User: How can a nanobody grip a surface where carboxylates, lysines, exposed backbone and hydrophobic side chains lie side by side? The target is an HTH cro/C1-type domain-containing protein, possibly just one domain of it.

Target sequence: MSISYKRLWKLLIDRDMKKKDLIEASGISTASMAKLGRGDNITTEVLLKICKALDCELEDIMEIDRG

Starting nanobody: QVQLVESGGGVVQPGRSLRLSCAASGFTSGIRRMGWYRQAPGKQRELVARIRIIVGRINYADSVKGRFTISRDNSKNTMYLQMNSLKPEDTAVYYCAAEVLIAGDIREEYWGQGTQVTVSS

Structure prediction before any mutation:
């Protein structure tokens, strides 16, 4: 069981947003973005910054992948 | 010049419908959220309906669910509020509002001047 960020990547594609655009809007570091892209553990602080920038909820950017 | 201009208010009988419009102009920053608020005489301003623009999520006040519908026309930069089955308690000045992301995480709120809706027999 793991966390998937597939919803986030789809949302960025649908809105024609690049990862750079998300970094600028959210203020997260490039290191945090790289972790997110690999599916590594991400702090709740980083997740909240993303949700604030996108004006959304956690469920809009992530889901539990039950395998 | 940043402007929100409401229109479509009026006097109608109970059970009838009205459609409010909010034309947004002069915005150079990304609008994150748009919505309708209303204020009846002697009462606090309350949320009626709101759209979170990026994800497309819509929220309604409980008192208007099933009767009111918020929508946007991206090509005209206009937001609408379709108000069906109007009741006397819907009488209020209706305000359009927008929240924008300016720089970094700085956000600003803009408001229209309001449009009167009166529901009376």
């Amino acid at each position: 069981m793991s966390i998937s960020y597939k919803r986030l990547w789809k949302l960025l594609i649908d809105r024609d947003m690049k990862k750079k655009d998300l970094i600028e809007a959210s203020g997260i570091s490039t290191a945090s973005m790289a972790k997110l892209g690999r599916g590594d553990n991400i702090t709740t602080e980083v997740l909240l910054k993303i949700c604030k920038a996108l004006d959304c909820e956690l469920e809009d950017i992530m889901e539990i992948d039950r395998g | 010049q940043v402007q929100l201009v409401e229109s479509g208010g009026g006097v109608v009988q109970p059970g009838r419908s009205l459609r409010l419009s909010c034309a947004a102009s002069g915005f150079t920053s990304g609008i994150r959220r748009m919505g309708w608020y209303r204020q009846a005489p002697g009462k606090q301003r309350e949320l009626v309906a709101r759209i979170r623009i990026i994800v497309g999520r819509i929220n309604y006040a409980d008192s208007v669910k099933g009767r009111f519908t918020i929508s946007r026309d991206n090509s005209k930069n206009t937001m609408y509020l379709q108000m069906n089955s109007l009741k006397p308690e819907d009488t209020a000045v209706y305000y359009c509002a927008a929240e924008v992301l300016i720089a970094g995480d700085i956000r600003e709120e803009y408001w229209g001047q309001g449009t009167q809706v009166t529901v009376s027999s």

Model: It has to match charges and cover nonpolar surface without leaving buried polar groups unpaired. In the starting design, CDR1 and CDR2 meet the target around Asp55, CDR2 also reaches Leu11 and Asp60, and CDR3 lies near Ala25 and Lys52. Numbering is sequential along each chain, with no antibody scheme. All structures and effects on binding here are predictions, presumably reasonable guesses but not measurements.

User: With that design as the template, what does changing binder isoleucine 54 to glutamate do?

Model: The variant is predicted to bind far more weakly. In the template, this CDR2 isoleucine rests against target Leu11 and Leu54, and its backbone hydrogen-bonds to target Arg15. Glutamate yields no reliable pose, so its contacts are unknown, but burying a charge beside these leucines is probably costly.

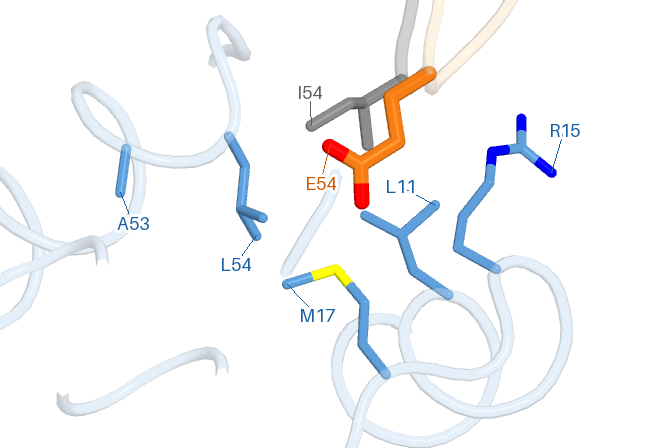
Binder isoleucine 54 to glutamate, laid onto the template's pose, with the old side chain gray, the new one orange, and target Leu11, Arg15, Met17, Ala53 and Leu54 blue. Only one of the repeated predictions is pictured each time, with dashes for its possible hydrogen bonds; a bond that most other predictions lack is treated as absent in the text.

User: What about isoleucine 58 to alanine, in the same loop?

Model: Predicted binding is about the same, and the template keeps isoleucine. Neither residue has a steady contact with the target. Some contacts shift elsewhere, with binder Arg32 replacing Arg107 in bonding to the backbone of target Lys52, to little net effect.

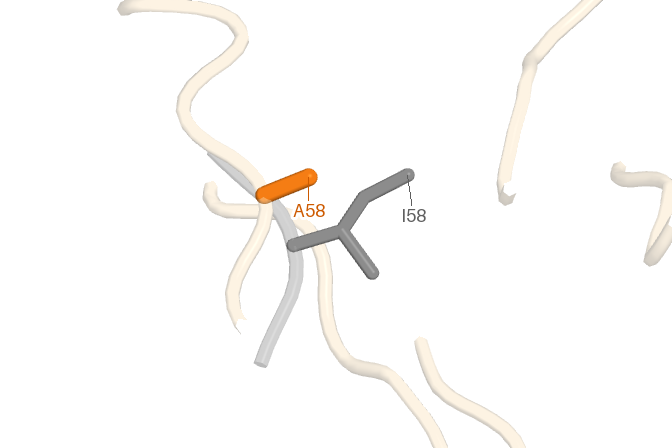
Binder isoleucine 58 to alanine, with no target residue near enough to draw.

User: And binder arginine 33 to histidine?

Model: That comes out behind in the prediction. Arg33, in CDR1, forms a salt bridge with target Asp55, whereas the histidine variant cannot be placed with confidence. Histidine is shorter and mostly neutral, so it plausibly fails to replace that pairing.

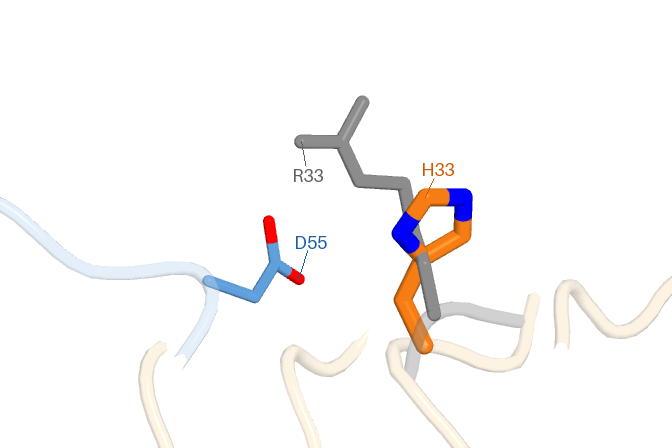
Binder arginine 33 to histidine, beside target Asp55.

User: How does the binder fare with isoleucine 54 to tryptophan?

Model: Predicted binding is weaker. The pose becomes uncertain, leaving no dependable picture of what replaces isoleucine's contacts with target Leu11 and Leu54. Tryptophan is largely hydrophobic too, which suggests that size and shape also matter here.

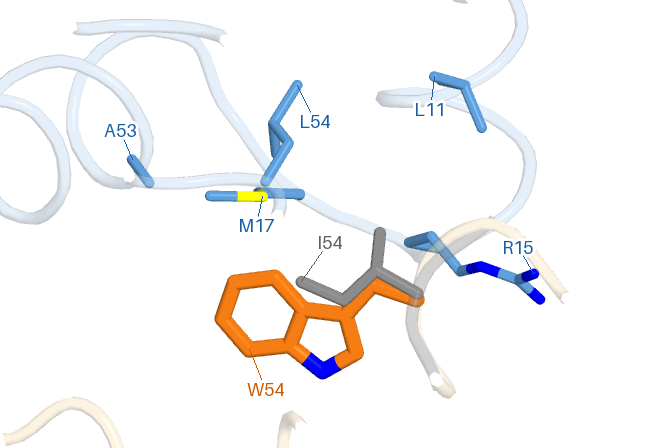
Binder isoleucine 54 to tryptophan, with target Leu11, Arg15, Met17 and Leu54.

User: Next door in CDR2, what happens with valine 55 to arginine?

Model: This variant comes out far behind in the prediction. Binder Val55 sits against target Leu11, Cys56 and Asp60, and no trustworthy pose emerges with arginine. Although Asp60 offers an opposite charge, a long, charged side chain probably fits poorly where the compact valine sits.

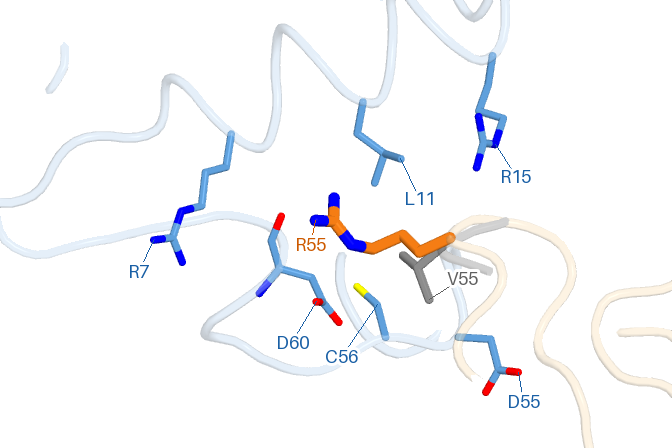
Binder valine 55 to arginine, laid onto the template's pose, with target Arg7, Leu11, Arg15, Cys56 and Asp60.

User: In CDR3, what about glutamate 99 to leucine?

Model: It is predicted to bind far more tightly and becomes the template. Binder Glu99 holds a negative charge close to target Asp55. Leu99 only grazes that aspartate, so the gain probably comes more from removing repulsion than from leucine's own packing.

The surrounding binder arginines also engage Asp55 more fully: Arg32 and Arg33 press against it, and Arg107 gains a salt bridge to it. The improvement comes despite some lost CDR2 packing and the loss of the salt bridge from binder Asp105 to target Lys52.

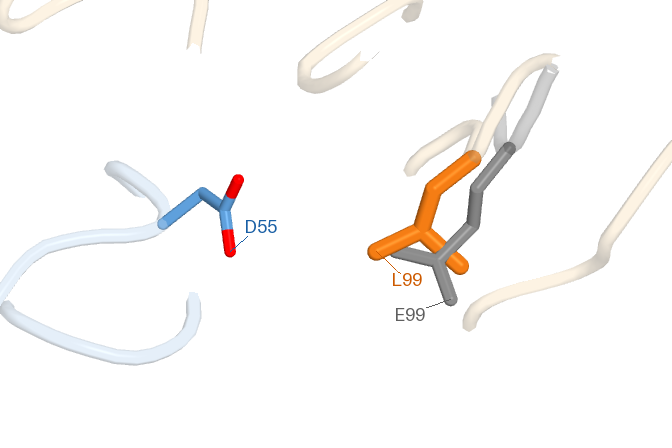
Binder glutamate 99 to leucine, beside target Asp55.

User: With Leu99 in place, what does binder aspartate 105 to serine do?

Model: Predicted binding is stronger, and this change is carried forward too. Asp105 has no steady target partner in the Leu99 template. Ser105 lies against target Lys49 and Lys52 and makes a backbone-to-backbone hydrogen bond with Ala25, while binder Gly104 gains backbone bonds to target Glu24 and Ala25. A small, neutral residue seems to let CDR3 settle against the target's main chain, even though the nearby lysines might suggest using an acid.

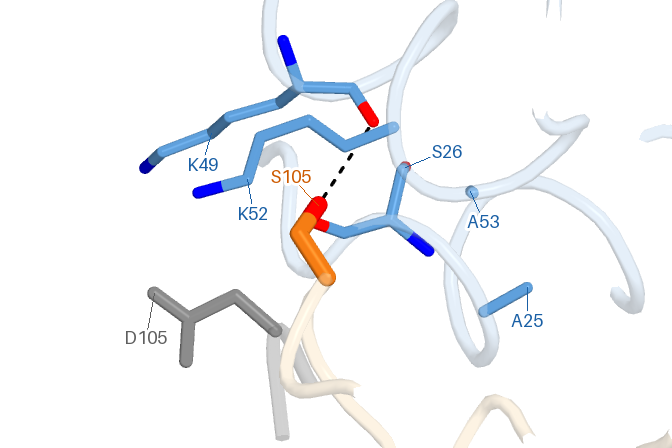
Binder aspartate 105 to serine, with target Ala25, Ser26, Lys49 and Lys52.

User: And its neighbour, glycine 104 to leucine?

Model: The two come out level in the prediction, so the template is unchanged. Leucine keeps glycine's backbone bonds to target Glu24 and Ala25 and adds contact with Gly27. There appears to be room for a side chain, though simply filling it brings no clear benefit.

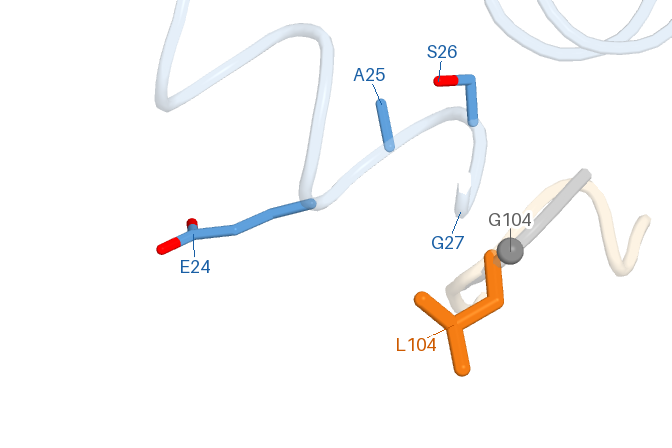
Binder glycine 104 to leucine, with target Glu24, Ala25, Ser26 and Gly27.

User: What does arginine 107 to lysine do in CDR3?

Model: The variant is predicted to bind more weakly. Like arginine, lysine contacts target Lys52 and forms a salt bridge with Asp55, and it even adds a hydrogen bond to the Lys52 backbone. Elsewhere, however, binder Leu101 loses contact with target Ala53, and binder Gly104 loses its bonds to target Glu24 and Ala25. The cost may lie in how the rest of the loop sits.

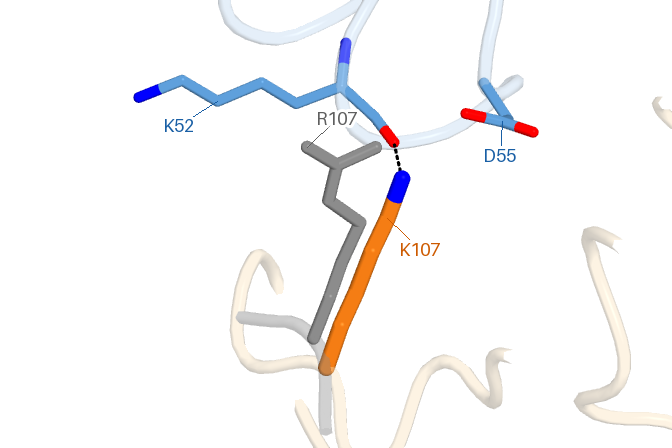
Binder arginine 107 to lysine, with target Lys52 and Asp55.

User: How about binder glycine 104 to proline?

Model: It comes out ahead in the prediction and joins Leu99 and Ser105 in the template. Glycine's backbone bonds to target Glu24 and Ala25 disappear, and proline rests against target Gly27. Since leucine reaches Gly27 without a gain, that contact alone is an unlikely explanation. Proline's ring restricts the backbone and may hold CDR3 in a suitable shape, outweighing the lost bonds.

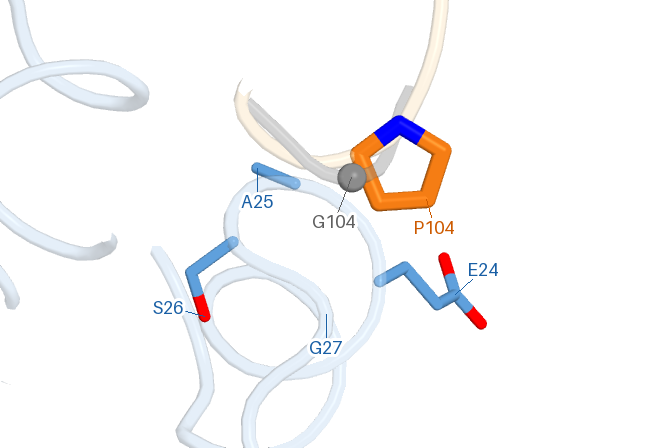
Binder glycine 104 to proline, with target Glu24, Ala25, Ser26 and Gly27.

User: Back in CDR2, what about isoleucine 54 to phenylalanine?

Model: Predicted binding is weaker, so isoleucine stays. Phenylalanine preserves the contacts with target Leu11 and Leu54 and the backbone bond to Arg15, and adds packing against Arg15 and Met17. Those contacts do not explain the loss. Taken with the tryptophan result, it suggests that this patch suits a branched aliphatic side chain better than a bulky aromatic ring.

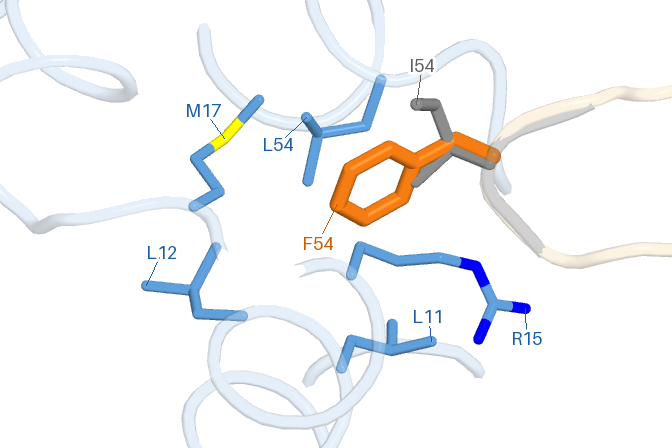
Binder isoleucine 54 to phenylalanine, with target Leu11, Leu12, Arg15, Met17 and Leu54.

User: What happens with binder arginine 107 to leucine?

Model: Predicted binding hardly moves, and the template keeps arginine. Leucine stays against target Lys52 but gives up the salt bridge with Asp55. Binder Ser105 gains hydrogen bonds to the backbones of target Ser26 and Lys49, while binder Leu101 loses target Ala53. The salt bridge therefore looks dispensable, or at least replaceable by other contacts.

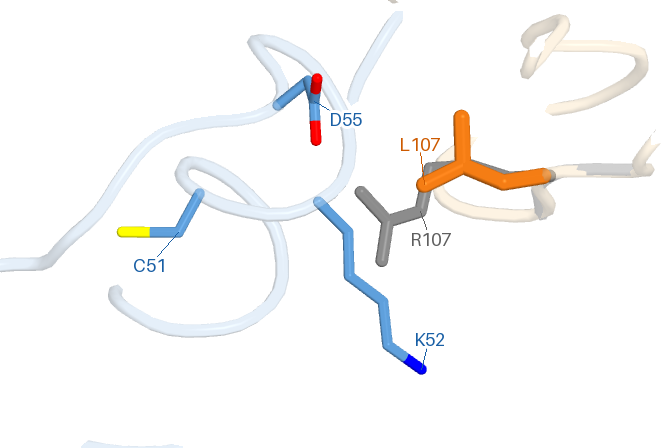
Binder arginine 107 to leucine, with target Cys51, Lys52 and Asp55.

User: And binder serine 105 to leucine?

Model: That variant falls behind in the prediction. Leucine retains serine's backbone bond with target Ala25 and its contacts with Ser26 and Lys49, and adds packing and a backbone hydrogen bond to Lys52. The contacts give no clear cause for the drop. With both aspartate and leucine trailing serine, small size may be what this position needs.

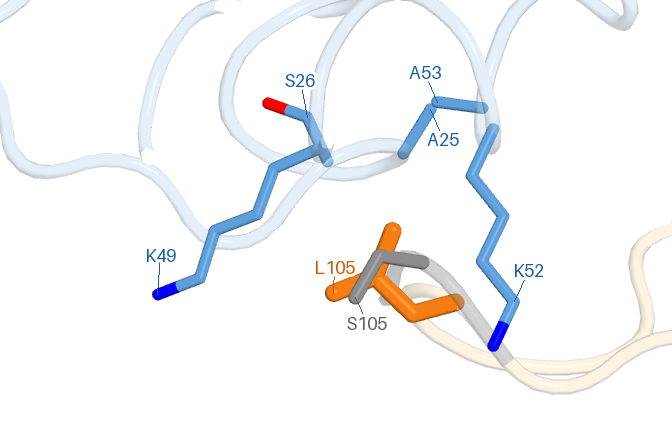
Binder serine 105 to leucine, with target Ala25, Ser26, Lys49 and Lys52.

User: How does binder arginine 107 to tryptophan compare?

Model: It is predicted to bind about as tightly as the template, which stays as it is. Tryptophan only brushes target Lys52 and Asp55, where arginine has firmer packing and a salt bridge, and contacts elsewhere are both gained and lost. Since leucine and tryptophan hold level while lysine falls behind on an earlier template, positive charge does not seem to decide the outcome here.

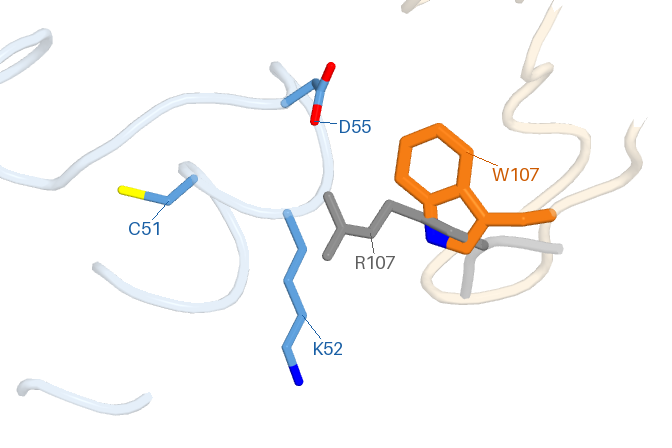
Binder arginine 107 to tryptophan, with target Cys51, Lys52 and Asp55.

User: In CDR1, what about arginine 33 to asparagine?

Model: Weaker binding is predicted. Asparagine still touches target Asp55, but a neutral hydrogen bond replaces the salt bridge. Binder Arg52 picks up a salt bridge to Asp55 and Arg32 comes into contact with it, apparently without making up the difference. As with histidine, the likely lesson is that position 33 benefits from arginine's reach and charge.

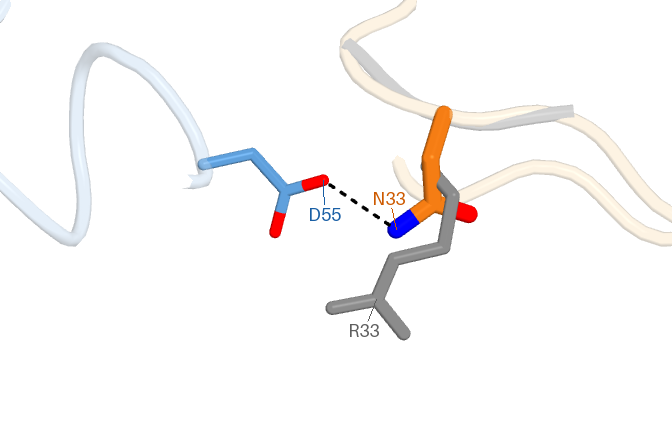
Binder arginine 33 to asparagine, beside target Asp55.

User: What does binder arginine 57 to lysine do?

Model: The prediction is essentially unchanged, and arginine remains. This CDR2 arginine forms a salt bridge with target Asp60, while lysine pairs with both Glu59 and Asp60. Either positive side chain seems to suit this acidic stretch.

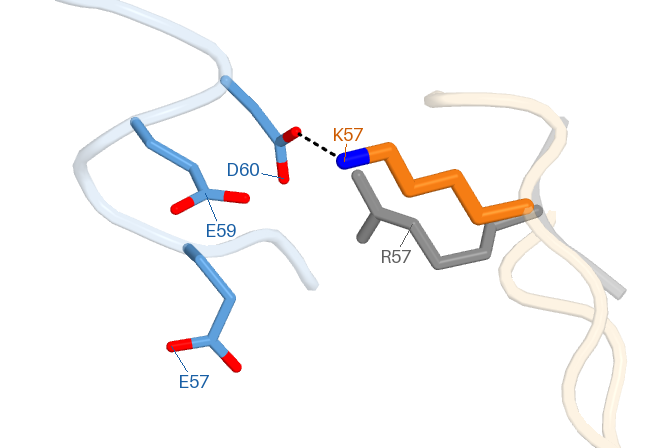
Binder arginine 57 to lysine, with target Glu57, Glu59 and Asp60.

User: And isoleucine 106 to threonine, in CDR3?

Model: It comes out about even in the prediction and is not carried forward. Neither residue steadily touches the target, which may explain the tolerance. Binder Ser105 trades its packing against target Ser26 for hydrogen bonds to the backbones of Ser26 and Lys49.

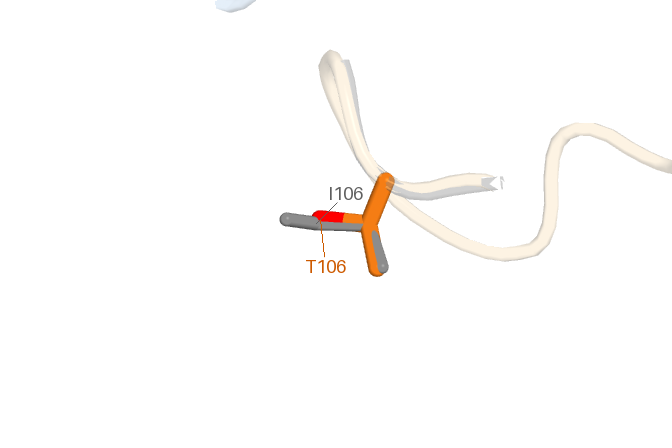
Binder isoleucine 106 to threonine, with no target residue near enough to draw.

User: Which design is best overall?

Model: It is the template carrying glutamate 99 to leucine, aspartate 105 to serine and glycine 104 to proline, all in CDR3. It is predicted to bind far more tightly than the starting design, with a confidently modelled interface.

Final nanobody: QVQLVESGGGVVQPGRSLRLSCAASGFTSGIRRMGWYRQAPGKQRELVARIRIIVGRINYADSVKGRFTISRDNSKNTMYLQMNSLKPEDTAVYYCAALVLIAPSIREEYWGQGTQVTVSS

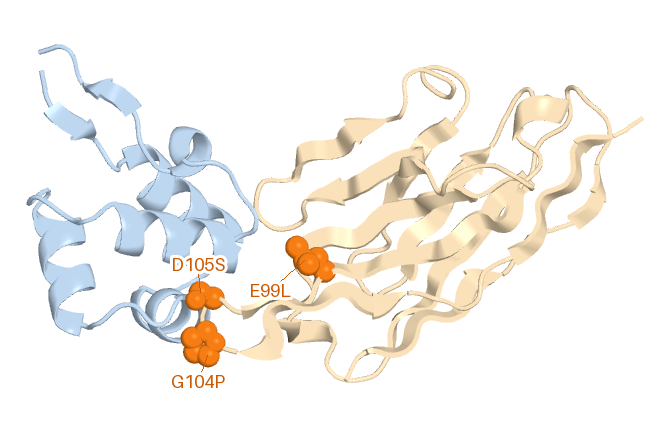
The whole final complex, with the target pale blue, the binder pale orange, and the changed binder side chains Leu99, Pro104 and Ser105 as orange spheres.

User: So what does this target want from a binder?

Model: The predictions favor positive charge facing its acidic stretch: binder Arg33 at target Asp55, and arginine or lysine at binder position 57 near target Asp60. Binder Arg52 pairs with target Glu57, binder Arg32 bonds to the backbone of target Ala53, and binder Leu101 covers target Ala25 and Ala53, though no variant tests those positions.

Around target Leu11, they favor compact, branched hydrophobic residues, namely binder Ile54 and Val55. In CDR3, they favor uncharged leucine at 99, proline at 104 and a small serine at 105, with the latter pair lying along target Ala25 to Gly27. Binder positions 58 and 106 tolerate the changes tried, and 107 accepts arginine, leucine or tryptophan.

On the binder, the predictions argue most strongly against glutamate at 99 or 54 and arginine at 55. They also disfavor aromatic rings at 54, histidine or asparagine at 33, aspartate or leucine at 105, and lysine at 107, even where such a change adds contacts.